# Side-chain swaps in a minibinder against a fungal glutathione peroxidase

A loop tyrosine, just ahead of a Cys-Pro-Tyr-Cys motif, stands out in the binding site on this target, a glutathione peroxidase from Basidiomycota (the sequence may cover a single domain). Variants of a 90-residue minibinder were compared at this site. All structures were computed, and every effect on binding was predicted from them rather than measured.

Target sequence: MSAAVKQLVDTAISSQFIAVFSKSYCPYCRKAKALLNELSLPEGKSIKVFELDELDNGADIQNYLAEKTGQRTVPNIFIQGKHVGGSDDLSKAKSSGALTKLIQV

Starting binder: SNESSQRAKALGQDFSPEEMKRRLKIMFNVIPENLFTPKIRKEILAAVDQLSAEDLERIRQAAKEAGDDEEAFEGIGEVVEPEIKRLRAQ

Binder helix 5 supplied most of the starting contacts, while helix 3 and the loop before it lay against target Tyr25 and Pro27. Each design was made from the best design so far and compared with it.

## Design 1: Glu81→Ser

Binder Glu81, in helix 5, formed a salt bridge with target Lys23, hydrogen-bonded to Tyr25 and rested against Tyr25 and Asp53. The bottom line on Glu81→Ser was far poorer predicted binding. The variant could not be placed reliably on the target, so its contacts were unknown. Serine, short and uncharged, probably could not span Lys23 and Tyr25 as glutamate had.

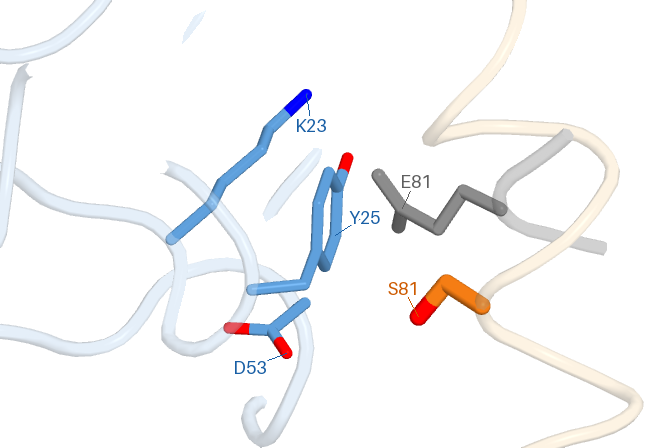
Glu81→Ser, with the old side chain in gray, the new one in orange and target Lys23, Tyr25 and Asp53 in blue. Only one of the repeated predictions is pictured each time, with dashes for its possible hydrogen bonds; the discussion ignores those that don't recur across predictions.

## Design 2: Ile40→Phe

Binder Ile40, in helix 3, lay against target Tyr25. Predicted binding strength for the Ile40→Phe variant was much lower than for the starting design. Phenylalanine still met Tyr25, but binder Ile44 lost that contact, and binder Arg88 lost its bonds to target Ser24 and Asp53. The larger ring may have held its neighbors away from the target.

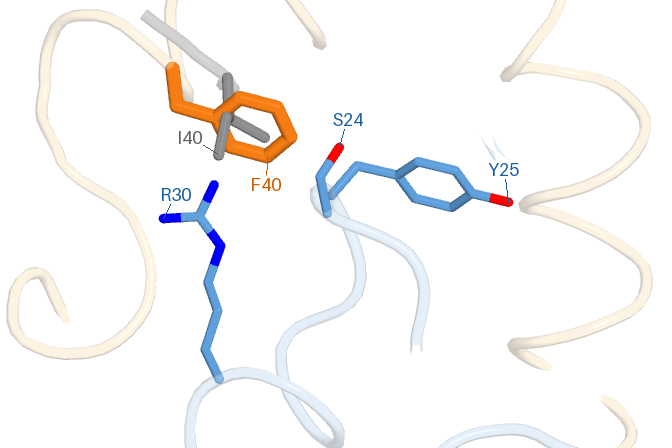
Ile40→Phe beside target Ser24, Tyr25 and Arg30.

## Design 3: Lys85→Leu

Binder Lys85, in helix 5, leaned on target Asp53 and hydrogen-bonded to its backbone. With Lys85→Leu, modelled binding weakened sharply. Leucine touched Asp53 without the hydrogen bond. Binder Glu78 gained a salt bridge to target Lys23, while binder Glu70 parted from target Tyr28 and Ser87. A positively charged hydrogen-bond donor likely suited the acidic Asp53 better than a hydrocarbon did.

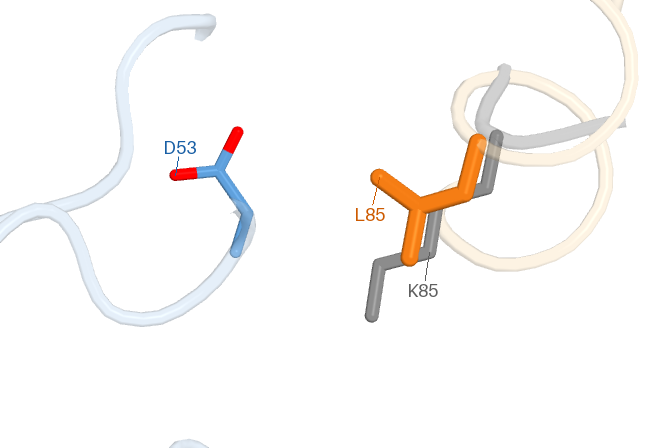
Lys85→Leu next to target Asp53.

## Design 4: Glu70→Lys

Binder Glu70, in helix 5, contacted target Tyr28 and Ser87 and hydrogen-bonded to the backbone of Ser87 and Asp88, close to the negative charge of Asp88. Glu70→Lys was predicted to be strongly unfavorable for binding. Lysine formed a salt bridge with Asp88 but gave up the backbone bonds and the packing, and binder Glu71 and Phe73 lost target Thr73 and Cys26, respectively. Accepting hydrogen bonds from the target backbone apparently outweighed the cost of a nearby like charge.

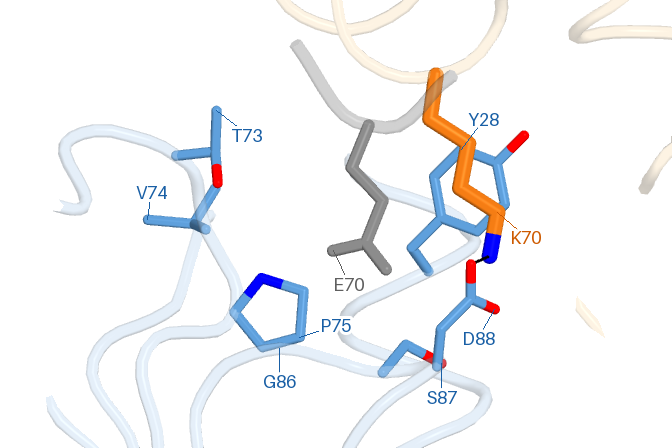
Glu70→Lys among target residues including Tyr28, Ser87 and Asp88.

## Design 5: Leu35→Val

Binder Leu35, in the loop, sat against target Pro27 and Lys31 and made a backbone hydrogen bond to Arg30. The Leu35→Val variant was computed to bind far less tightly than the best design so far, still the starting sequence. Valine kept the backbone bond but lay on Arg30 instead of Pro27 and Lys31. Binder Phe36 and Ile40 gained contacts nearby, whereas Glu70 and Glu71 lost some of theirs. The shorter, β-branched side chain probably could not cover the same surface.

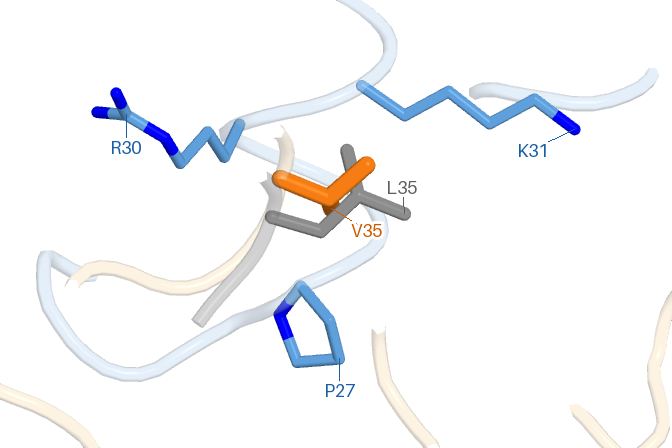
Leu35→Val with target Pro27, Arg30 and Lys31.

## Design 6: Glu78→Asp

Binder Glu78, in helix 5, only grazed target Lys23, Tyr25, Gln62 and Arg72. The net result of Glu78→Asp was improved predicted binding, and the swap was carried forward. Aspartate formed a salt bridge with Arg72. Being shorter and less flexible, it may have held the same charge more steadily beside one partner.

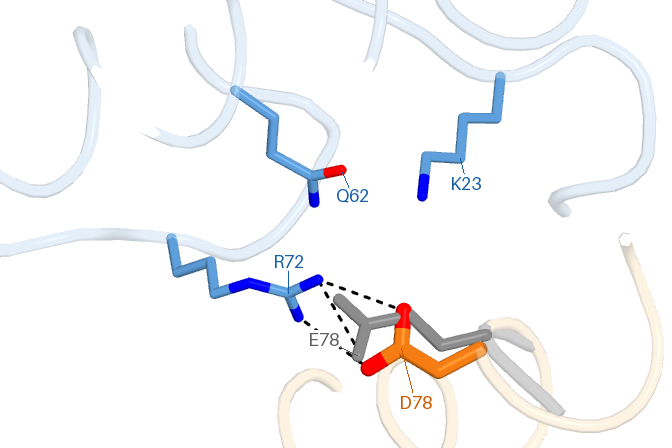
Glu78→Asp near target Lys23, Gln62 and Arg72.

## Design 7: Glu70→Lys

With Asp78 in the binder, Glu70 touched target Tyr28, Gly86 and Ser87 and still bonded to the backbone of Ser87 and Asp88. Computed binding strength for the Glu70→Lys variant was far lower than for the best design so far. Lysine paired with Asp88 and this time kept Tyr28, but the backbone bonds vanished, and binder Phe73 left target Tyr25 and Cys26. This again suggested that a salt bridge could not replace those hydrogen bonds.

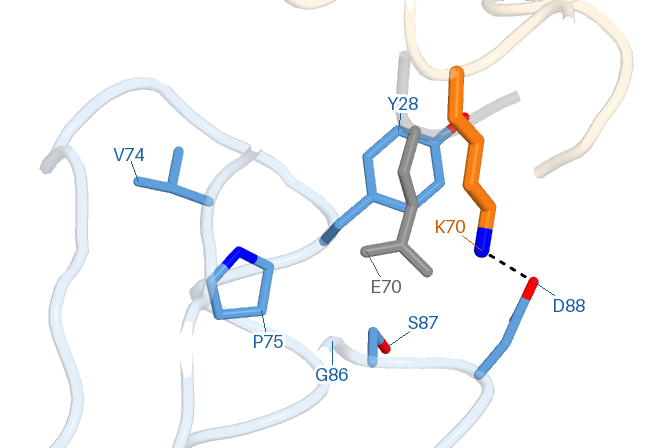
Glu70→Lys with target residues including Tyr28, Gly86, Ser87 and Asp88.

## Design 8: Glu71→His

Binder Glu71, in helix 5, rested on target Thr73. With Glu71→His, predicted binding weakened greatly. Histidine kept that contact, and binder Ile40 and Glu74 gained target Ser24 and Arg72, respectively. However, binder Glu70 lost its bonds to the backbone of target Ser87 and Asp88. The local contact did not explain the drop; the ring may have acted by unsettling its neighbor.

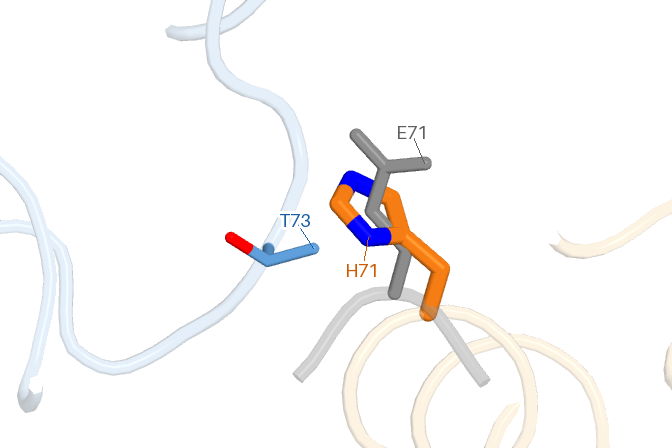
Glu71→His beside target Thr73.

## Design 9: Glu70→Ile

This swap put a branched hydrocarbon where binder Glu70 had bonded to the backbone of target Ser87 and Asp88, beside the ring of Tyr28. Glu70→Ile was highly unfavorable for modelled binding. Isoleucine settled against target Tyr28 and Thr73, and binder Gly77 and Asp78 gained polar contacts with target Tyr25 and Lys23, respectively. Like lysine, its side chain cannot accept hydrogen bonds, a plausible common cause of the losses here.

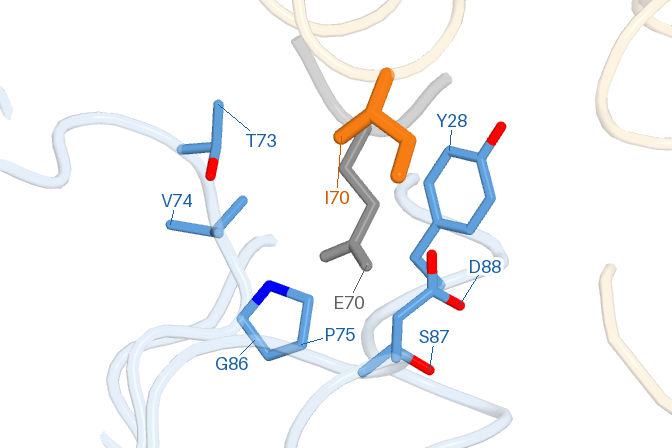
Glu70→Ile amid target residues including Tyr28, Thr73, Ser87 and Asp88.

## Design 10: Phe36→His and Asp78→Trp

In the best design so far, binder loop residue Phe36 touched target Tyr25, and binder Asp78 paired with target Arg72. The variant carrying Phe36→His and Asp78→Trp was expected to bind much less tightly. Histidine stayed on Tyr25, but tryptophan found no lasting partner. The binder shifted, losing contacts at target Pro27, Lys31 and Thr73. Removing the salt bridge and making the loop more polar could each have contributed, and their effects could not be separated.

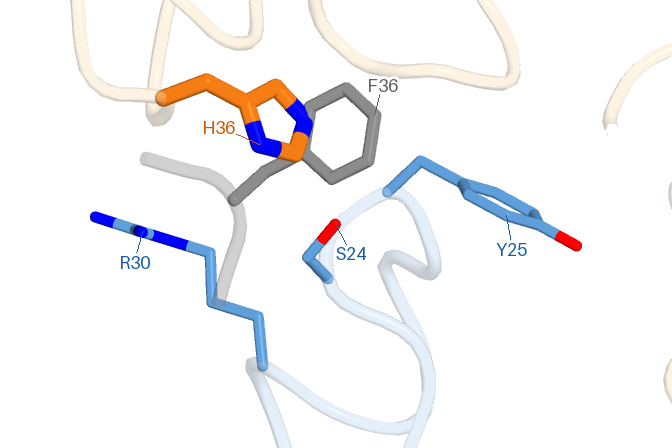
Phe36→His near target Ser24, Tyr25 and Arg30, with the old binder laid onto the new pose.

## Design 11: Glu74→Val

Binder Glu74, in helix 5, formed a salt bridge with target Lys23, touched Thr73 and hydrogen-bonded to Gln62 and the backbone of target Val74. The bottom line on Glu74→Val was much poorer computed binding. The new valine kept only the Thr73 contact, and binder Glu70 lost its bonds to the target backbone. Although binder Asp78 took up Lys23, a nonpolar residue probably left this polar patch unsatisfied.

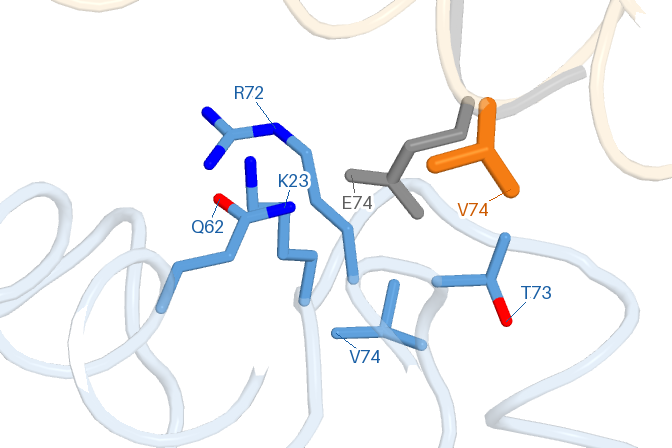
Binder Glu74→Val with target Lys23, Gln62, Arg72, Thr73 and Val74.

## Design 12: Ile31→Arg

Binder Ile31, in the loop, lay on target Pro27. Predicted binding strength for the Ile31→Arg variant fell far below that of the best design so far. No dependable arrangement of the complex emerged. Arginine presumably matched the nonpolar proline poorly and may have been repelled by target Arg30 and Lys31.

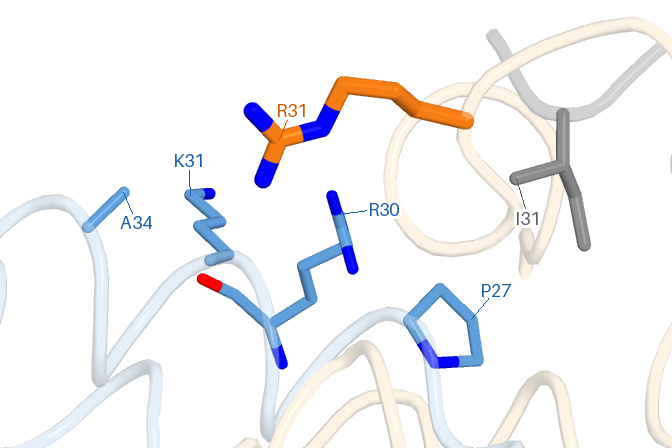
Ile31→Arg, laid onto the earlier design's pose, with target Pro27, Arg30, Lys31 and Ala34.

## Design 13: Glu74→Lys

This swap reversed the charge of binder Glu74, which engaged target Lys23, Gln62, Thr73 and Val74. With Glu74→Lys, modelled binding weakened steeply. Lysine touched target Tyr28 and Thr73 and bonded to the backbone of target Val74, but the links to Lys23 and Gln62 were gone, as were the backbone bonds made by binder Glu70. Together with the valine result, this suggested a need for negative charge near target Lys23 and Arg72.

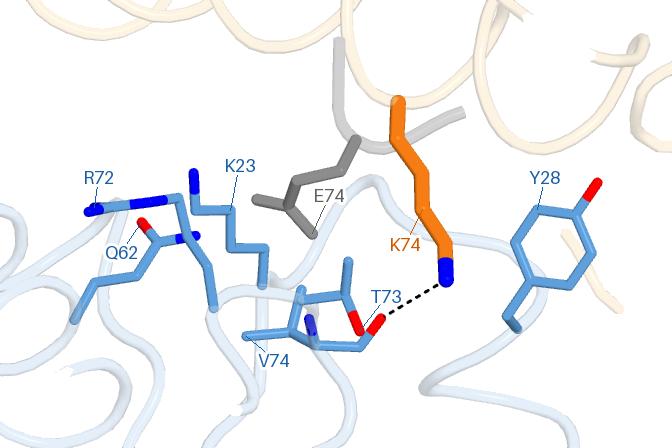
Glu74→Lys among target residues including Lys23, Tyr28, Gln62 and Arg72.

## Design 14: Phe36→Met

Binder Phe36 extended from the loop to target Tyr25. Phe36→Met was favorable for predicted binding and was kept alongside Asp78. Methionine lay against target Pro27 instead, and binder Asp78 added a salt bridge to target Lys23. A flexible nonpolar chain may have fitted this surface more easily than a rigid ring.

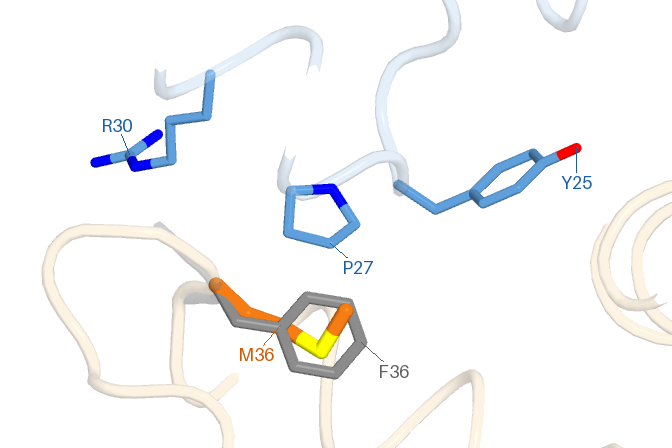
Phe36→Met beside target Tyr25, Pro27 and Arg30.

## Design 15: Ala8→Met and Lys25→His

Neither binder Ala8, in helix 1, nor binder Lys25, in helix 2, had a persistent target contact. The variant with Ala8→Met and Lys25→His was predicted to bind more tightly than the best design so far, and both swaps were retained. Met8 brushed target Tyr28, while His25 stayed without a steady partner. Binder Ser5, Leu35 and Asp78 lost their links to target Tyr28, Pro27 and Lys23, respectively. These contacts did not explain the gain, and neither swap could be credited alone.

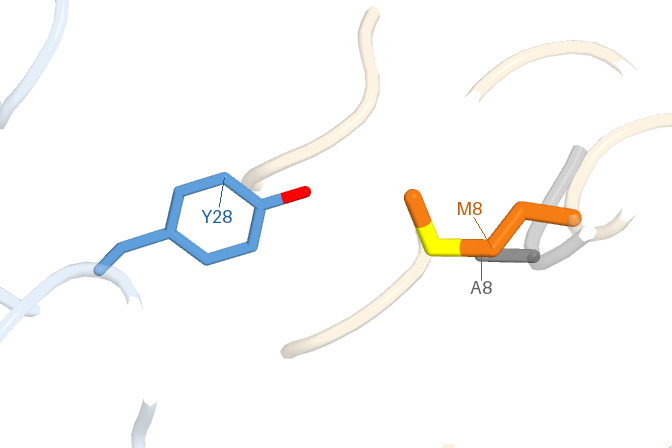
Ala8→Met near target Tyr28.

## Design 16: Glu74→Asp

This swap shortened binder Glu74, which still reached target Lys23, Gln62, Thr73 and the Val74 backbone. On balance, Glu74→Asp left predicted binding about the same, and it was not carried forward. Aspartate kept Gln62 and Thr73, lost the backbone bond and paired with target Arg72, while binder Asp78 took over Lys23. The two acids apparently shared out the basic partners, suggesting that charge mattered more than length at position 74.

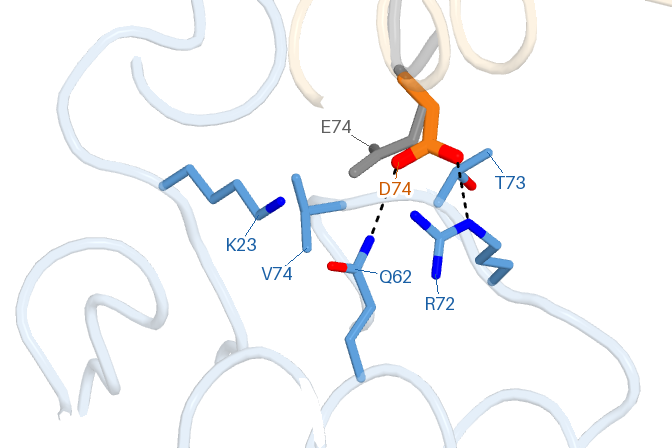
Binder Glu74→Asp with target Lys23, Gln62, Arg72, Thr73 and Val74.

## The design with Ala8→Met, Lys25→His, Phe36→Met and Glu78→Asp

Design 15 was the best overall. Its predicted binding was far better than that of the starting design, and its interface was modelled with confidence.

Final binder: SNESSQRMKALGQDFSPEEMKRRLHIMFNVIPENLMTPKIRKEILAAVDQLSAEDLERIRQAAKEAGDDEEAFEGIGDVVEPEIKRLRAQ

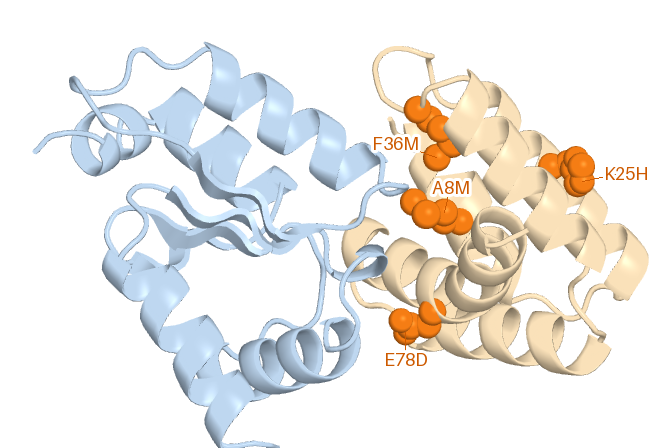
The whole final complex, with the target in pale blue, the binder in pale orange and side chains that differ from the start as orange spheres.

## What the predictions favored

The predictions favored acidic side chains along binder helix 5. Glu70 accepted hydrogen bonds from the backbone of target Ser87 and Asp88, and Glu81 engaged target Lys23 and Tyr25. Between them, either Glu or Asp at binder position 74, and preferably Asp at 78, matched the patch formed by target Lys23, Gln62 and Arg72. On the same helix, Glu71 was preferred to histidine, and Lys85, facing target Asp53, to leucine.

Around target Tyr25 and Pro27, the predictions favored medium-sized nonpolar side chains: binder Ile31, Leu35, Met36 and Ile40. Binder Ile44, Phe73, Ile84 and Arg88 also lined the interface but were never varied, and Met8 and His25 were supported only as a pair.

The swaps to avoid, by these predictions, were those that removed the acid at binder position 70, 71, 74 or 81, even when a new salt bridge resulted. Arginine at 31, the shorter valine at 35, the bulkier phenylalanine at 40 and the combination of His36 with Trp78 were also strongly disfavored.